# A nanobody against the maintenance system killer protein

How does a binder cover hydrophobic side chains when charges and exposed backbone lie right beside them? That was the problem posed by this site on the maintenance system killer protein, where a short helix, a tyrosine-bearing loop and the N-terminal stretch came together. Every structure and outcome here was a computed prediction, and none was tested at the bench.

The target sequence was: MKPTTNKGVIHIKDAIVLLEAGYPCDLRLWKLSTGDILHYRGAVCIGGHWRRGTHRVRLPESGLIREFRDVTLFEINNMTIYR

The starting nanobody was: QLQLVETGGGLVKPGGSLRLSCVVSGFTDRYLVLAWVRQAPGKELEWVSTIVPFANVMYYEDSVRGRFTISTDNAKNTLYLQMSSLKPEDTAVYYCARDLGNPGGGPRIFDPWGQGTQVTVSS

Backbone model:
């Protein structure tokens, strides 16, 4: 299931609602240790921690779980996240 | 209470087009997500397409991508499925439903459902 959108930007609050619904999302994030861009294709949110400002996603191909800090997320479904 | 009513089904030749409508009434919120789901005779329910209006995001099952278009008209509280290049394998009862997604990584949940509308693609 691949998302399609003609929207260029999305507010962080709406992006989190979309993510937490559990639909597959394409995410781009800054890797904190290196500054490299991470690209999680088709990631499915399985939970989060609101006090720590994190979310966890499962990657479809590997089945691996990745946790990320929400502040590093800058793109969802090719929409730039603004705050 | 949220209610969904489908219309627009019918008999159409292969290669033809048809637009399904789903009138949405009752309580709704800003984050309402809507979907089309179909069931062919003797087969399990098959998700077709989802629209996430607040994010303007649309998802399509692979076999309908490029042929079907999901959309909404907020002024009319109506969900649409524009179907083109129809094939006999698209024959099914088509339901509109509220799509609750996979919250917490759990099962995909659709609730409530409409009554369905029959689409038959045949020579």
């Amino acid at each position: 299931m691949k998302p399609t959108t003609n929207k260029g930007v999305i507010h962080i609050k709406d992006a989190i609602v979309l993510l937490e619904a559990g639909y597959p999302c394409d995410l781009r994030l800054w890797k904190l240790s290196t500054g490299d861009i991470l690209h999680y294709r088709g990631a499915v949110c399985i939970g989060g921690h609101w006090r720590r400002g994190t979310h966890r996603v499962r990657l479809p191909e590997s089945g691996l779980i990745r946790e990320f800090r929400d502040v590093t997320l800058f793109e969802i479904n090719n929409m730039t996240i603004y705050r | 209470q949220l209610q969904l009513v489908e219309t627009g089904g019918g008999l159409v030749k292969p290669g033809g087009s048809l637009r399904l409508s789903c009138v949405v009434s009752g309580f709704t919120d800003r984050y309402l997500v809507l979907a089309w789901v179909r069931q062919a005779p003797g087969k399990e329910l098959e998700w077709v397409s989802t629209i996430v209006p607040f994010a303007n995001v649309m998802y399509y099952e692979d076999s309908v991508r490029g042929r079907f278009t999901i959309s909404t008209d907020n002024a009319k509280n109506t969900l649409y499925l524009q179907m083109s290049s129809l094939k006999p394998e698209d024959t099914a009862v088509y339901y509109c439903a509220r799509d609750l997604g996979n919250p917490g990584g759990g099962p995909r949940i659709f609730d409530p459902w409409g009554q369905g509308t029959q689409v038959t693609v045949s020579s």

Residues were numbered sequentially along each chain, with no antibody numbering scheme. At the outset, the binder's CDR1 met the target helix at Asp14 and Val17, CDR2 spanned the helix and the N-terminal stretch, and both CDR2 and CDR3 reached target Tyr23. A script chose the mutations, and each mutant was built on and compared with the best design so far, the baseline.

## CDR2 and the surface around target Leu18 and Tyr23

The first mutant combined T50D and V52F in CDR2, and computed binding went down sharply. Binder Thr50 had rested against target Tyr23, and binder Val52 against target Leu18 and Tyr23. The mutant could not be placed reliably on the target. Burying a carboxylate beside an aromatic ring may have been costly, but this pair alone could not assign the blame.

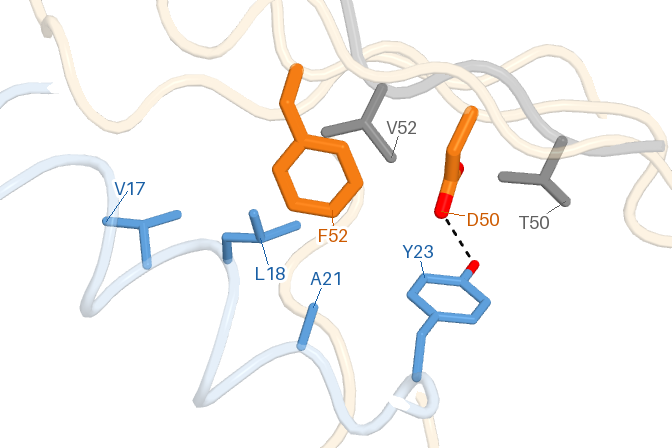
T50D and V52F near target Val17, Leu18, Ala21 and Tyr23, with old side chains gray, new ones orange and target residues blue. These views use one predicted model apiece and draw its polar contacts as dashes; the text counts only contacts that most of the models share.

N56E in CDR2, together with N102R in CDR3, was favored by the calculation. Binder Glu56 kept the backbone hydrogen bond to target Thr5 and the contact with target Lys7, but lost the asparagine's bond to target Asn6. Binder Arg102 kept a backbone pairing with target Ala21 and gave up contact with neighboring Gly22. These contacts did not explain the gain, and neither mutation could be credited alone. Both entered the baseline.

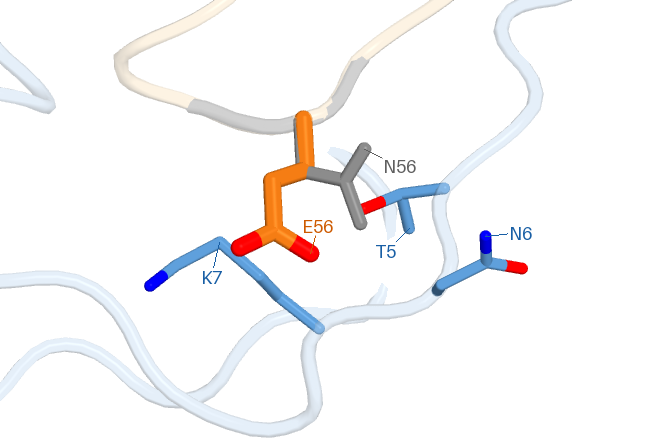
N56E beside target Thr5, Asn6 and Lys7.

The CDR2 mutant V57T was predicted to bind far more weakly. Binder Val57 had only grazed the target, including Pro3, Leu18 and Met79, yet threonine left no dependable model of the complex. The two side chains have nearly the same shape, so a hydroxyl in place of a methyl probably suited these surroundings poorly.

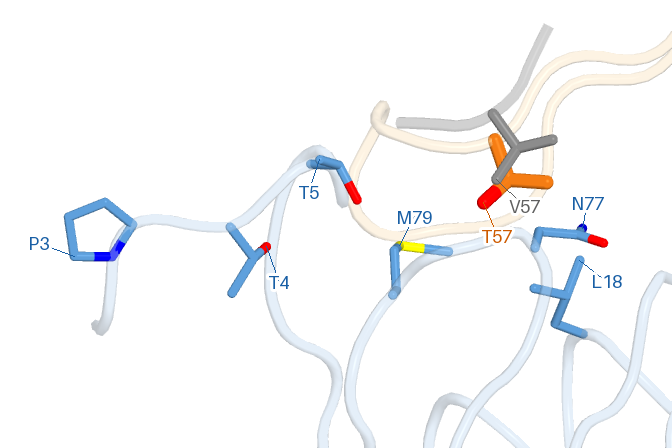
V57T among target Pro3, Thr4, Thr5, Leu18, Asn77 and Met79.

With V52D and F54G, both in CDR2, computed binding went down steeply. Binder Val52 had covered target Leu18 and Tyr23, while binder Phe54 lay across target Asp14, Val17 and Leu18. No convincing binding arrangement remained. Either a charge on the hydrophobic patch or the removal of a ring could have been responsible.

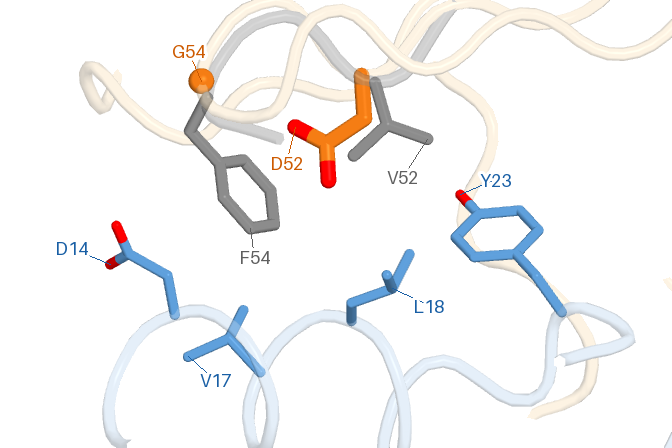
V52D and F54G laid onto the earlier design's pose, with target Asp14, Val17, Leu18 and Tyr23.

V52F on its own sent computed binding up by a large margin. Binder Phe52 retained valine's contacts with target Leu18 and Tyr23 and extended to Ala21, suggesting that the ring filled spare hydrophobic space. New hydrogen bonds joined binder Thr50 to target Tyr23 and, through backbone, binder Phe54 to target Lys7 and binder Glu56 to target Asn6. Target Tyr23 did lose its contact with binder Val33 and a backbone bond with binder Asp99. V52F joined the baseline, and T50D became the likely culprit in the first mutant.

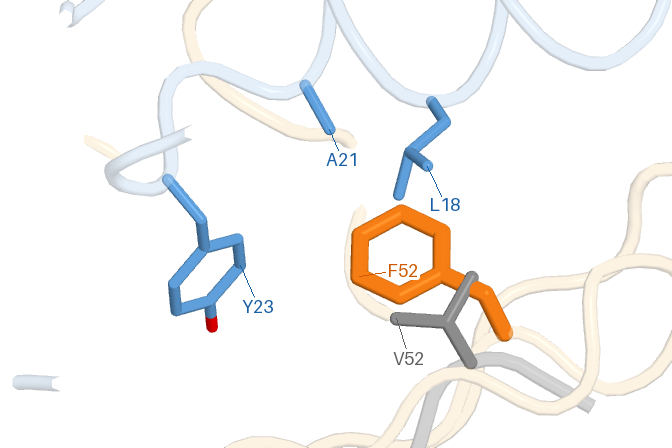
V52F against target Leu18, Ala21 and Tyr23.

The calculation strongly disfavored the CDR2 pair F52P and M58F. Binder Phe52 had covered target Leu18, Ala21 and Tyr23, and binder Met58 had lain against target Thr4, backbone bonded to backbone. The mutant's placement was uncertain. Proline removed the ring and may have distorted the loop, although the effect of M58F was not separated.

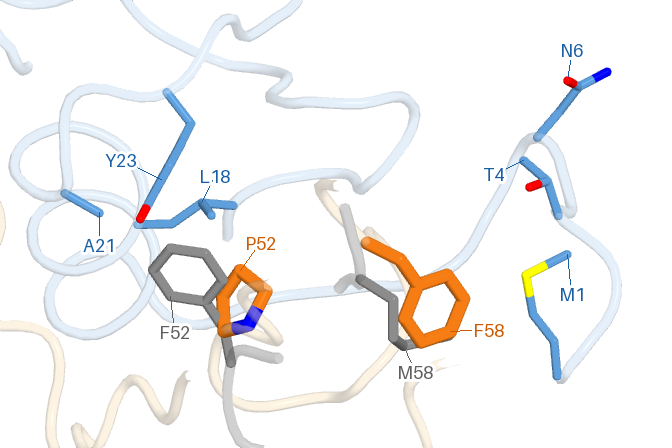
F52P and M58F with target Met1, Thr4, Asn6, Leu18, Ala21 and Tyr23.

## Along the target's N-terminal stretch

Y31F in CDR1 with Y59L in CDR2 was predicted to bind much more weakly. Binder Tyr59 had touched target Met1, Lys2, Pro3, Tyr23 and Pro24, while hydrogen bonding to the target's Pro24 backbone and Asn77. Leucine reached only target Pro3 and Tyr23, and made neither bond. Binder Phe31 stayed on the helix without tyrosine's hydrogen bond to target Asp14. The nanobody also shifted, losing backbone bonds to target Asn6 and Lys7.

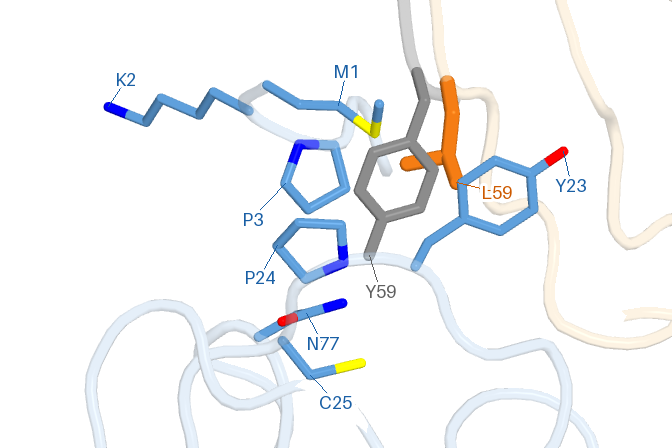
Y59L with target Met1, Lys2, Pro3, Tyr23, Pro24 and Asn77.

Computed binding also went down sharply for Y59W. Tryptophan kept the bond to the target's Pro24 backbone and added contacts with target Leu18 and Cys25, but lost the contact with target Lys2 and the bond to target Asn77. Extra aromatic surface apparently could not replace tyrosine's particular shape and hydroxyl position.

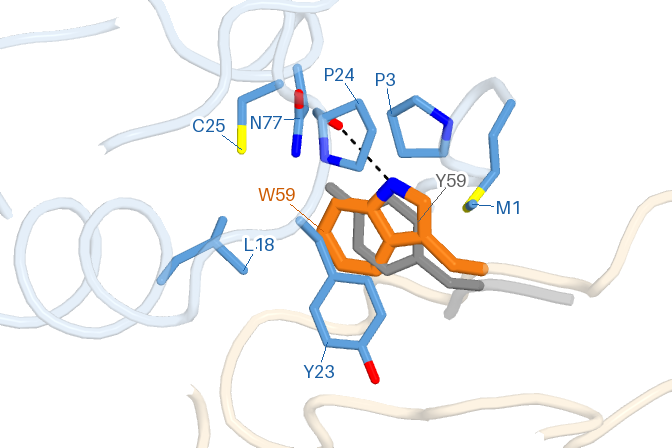
Y59W with target Met1, Pro3, Leu18, Tyr23, Pro24, Cys25 and Asn77.

E56F, in CDR2, was disfavored by the calculation. Binder Phe56 still leaned on target Lys7 and kept the backbone bond to target Thr5, to which binder Ala55 now bonded too. The backbone pairing with target Asn6 disappeared, however. A hydrophobic ring may have suited this polar stretch less well than a glutamate near a lysine.

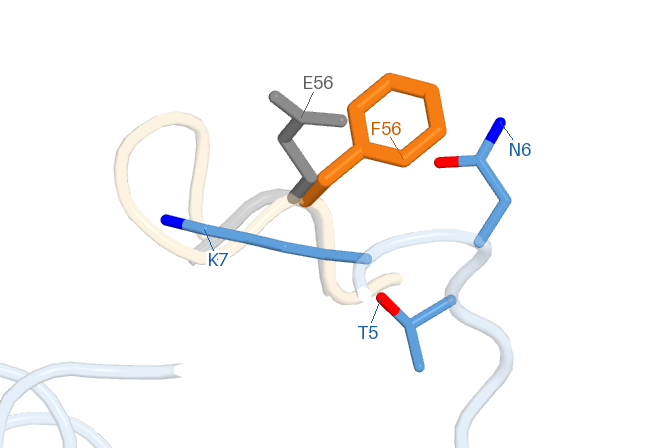
E56F beside target Thr5, Asn6 and Lys7.

## The target helix, from Asp14 to Ala21

Y31F alone left computed binding essentially unchanged, and the baseline kept its tyrosine. Binder Phe31 lost the hydrogen bond to target Asp14 but still sat against target Asp14 and Val17. The hydroxyl thus seemed dispensable, perhaps because water could take its place. This pointed to Y59L as the main cost in the earlier pair.

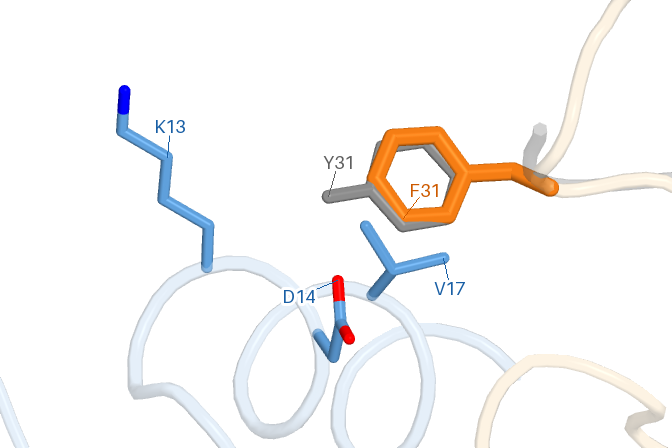
Y31F facing target Lys13, Asp14 and Val17.

The F52Y mutant was predicted to bind far more weakly. Binder Tyr52 touched target Leu18, Ala21 and Tyr23 just as phenylalanine had. Nearby, binder Glu56 lost its backbone pairing with target Asn6, and binder Ala55 gained a backbone bond to target Thr5. That exchange hardly explained so large a drop, but a snug nonpolar site may have had no room or partner for a hydroxyl.

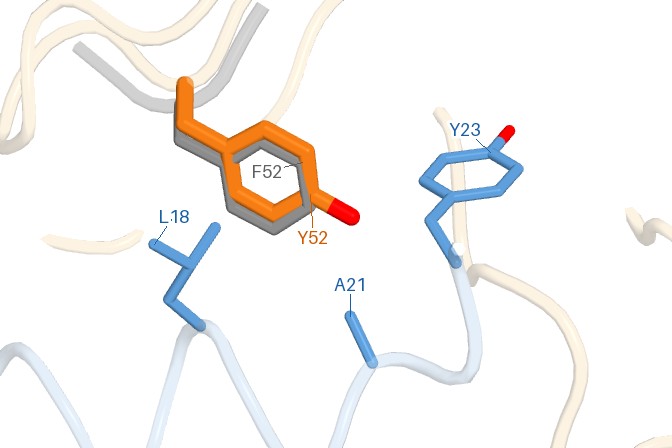
F52Y against target Leu18, Ala21 and Tyr23.

F54E was strongly disfavored by the calculation. Binder Glu54 preserved the backbone bond to target Lys7, but where the ring had covered target Asp14 and Val17, it put a negative charge close to the aspartate. Binder Tyr31 also lost its hold on target Asp14, although binder Phe52 gained contact with target Val17. Repulsion on top of lost packing was the likely explanation.

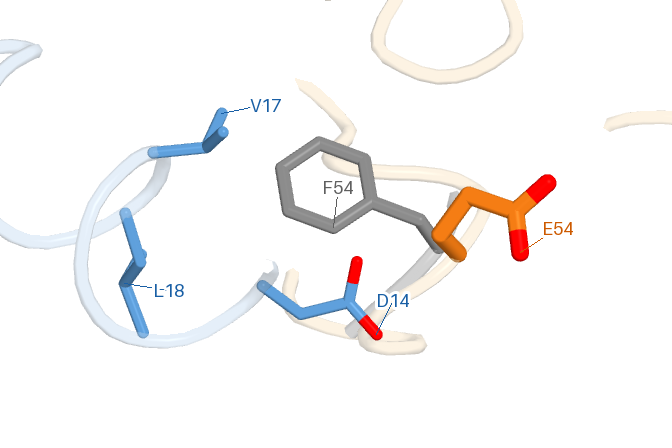
F54E over target Asp14, Val17 and Leu18.

Y31N with F54R was neither favored nor disfavored by the calculation, so the baseline stood. Binder Asn31 only brushed the helix, while binder Arg54 lay against target Asp14 and formed a salt bridge with it, as binder Arg30 lost its own. The binder also gained packing on target Asn6 and Ile10 and lost a backbone bond to target Thr5. Gains and losses may have cancelled, and the contrast with glutamate suggested that the sign of the charge mattered.

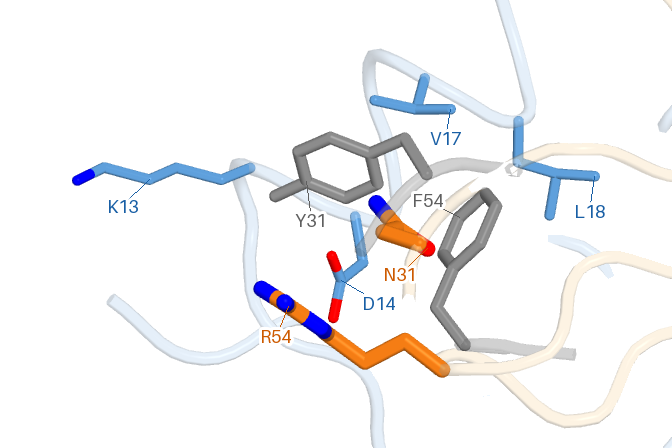
Y31N and F54R with target Lys13, Asp14, Val17 and Leu18.

When F54M was paired with G105I in CDR3, computed binding went down a long way. Binder Met54 kept the backbone bond to target Lys7 and the contact with target Asp14, but no longer covered target Val17. Binder Tyr31 again let go of target Asp14. Binder position 105 made no lasting contact before or after, though replacing glycine could have altered CDR3, so the blame remained undivided.

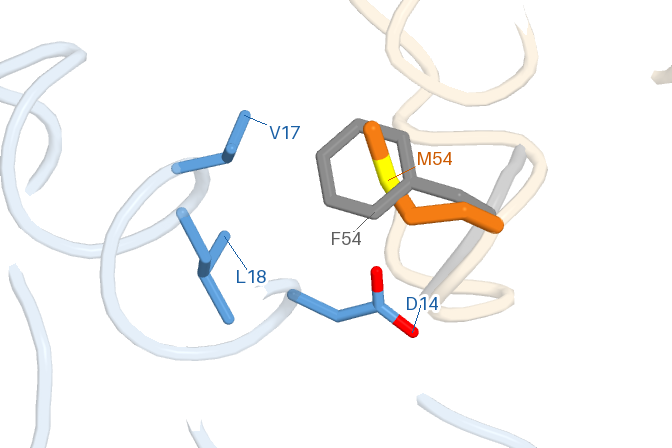
F54M over target Asp14, Val17 and Leu18.

## Polar contacts across the site

The mutant carrying R30D in CDR1 and E56N in CDR2 was predicted to bind more weakly. Binder Arg30 had formed a salt bridge with target Asp14, whereas aspartate found no steady partner. Binder Asn56 merely skimmed target Thr4, Thr5 and Asn6, without glutamate's backbone bonds or its contact with target Lys7. Either loss could have contributed.

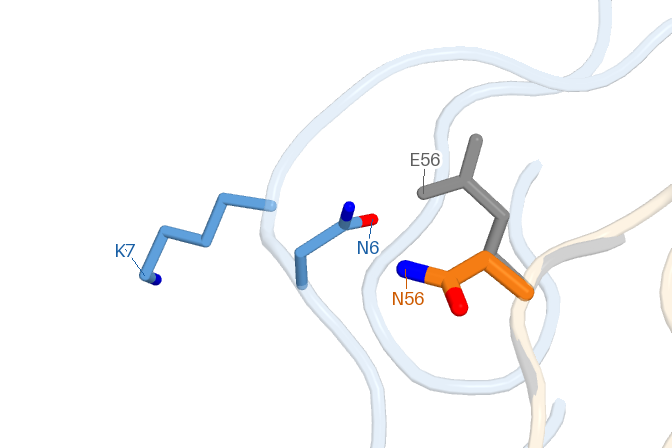
E56N beside target Asn6 and Lys7.

Y59I, in CDR2, drove computed binding down sharply. Isoleucine touched target Met1, Pro3 and Tyr23, but lacked tyrosine's hydrogen bonds to target Pro24 and Asn77. Elsewhere, backbone bonds to target Asn6 and Lys7 and packing on target Thr4 vanished, and new contacts with target Lys2 and Thr5 did not compensate. Binder Tyr59 seemed to help align the surrounding loop.

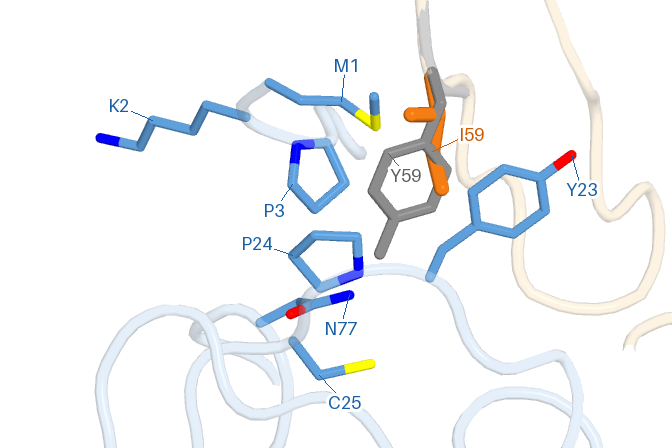
Y59I with target Met1, Lys2, Pro3, Tyr23, Pro24 and Asn77.

## The whole interface

The best design carried V52F, N56E and N102R, and was predicted to bind far more tightly than the starting nanobody, with a confidently modelled interface.

Its sequence was: QLQLVETGGGLVKPGGSLRLSCVVSGFTDRYLVLAWVRQAPGKELEWVSTIFPFAEVMYYEDSVRGRFTISTDNAKNTLYLQMSSLKPEDTAVYYCARDLGRPGGGPRIFDPWGQGTQVTVSS

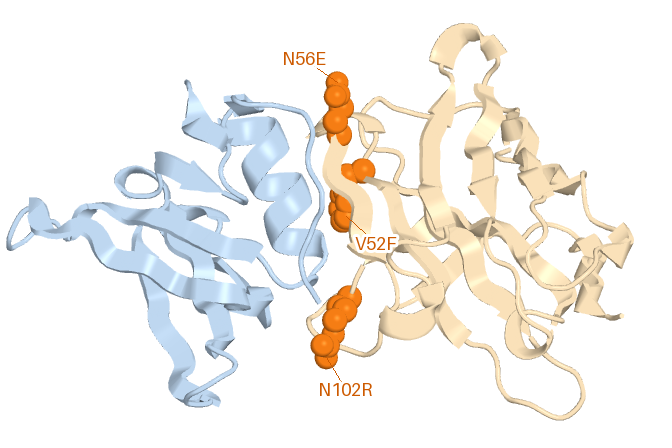
The final complex, with the target pale blue, the binder pale orange and the side chains changed by V52F, N56E and N102R as orange spheres.

So what did this target want? Above all, the predictions favored particular aromatic side chains in the binder's CDR2: phenylalanine at 52 over target Leu18, Ala21 and Tyr23, and tyrosine at 59, bonding to target Pro24 and Asn77. At binder position 54 they favored phenylalanine, though arginine was tolerated alongside Y31N, while position 31 could spare its hydroxyl.

Along the target's N-terminal stretch, they favored backbone hydrogen bonding, with glutamate at binder position 56 and nonpolar valine at 57. In the final model, binder Arg30 paired with target Asp14, and binder Trp47, Thr50, Asp99 and Arg108 surrounded target Tyr23, though none of these was mutated alone.

The predictions argued against acidic side chains facing target Asp14 and probably Tyr23, against an added hydroxyl at binder position 52 or 57, and against replacing binder Tyr59 with either a branched aliphatic side chain or a larger ring.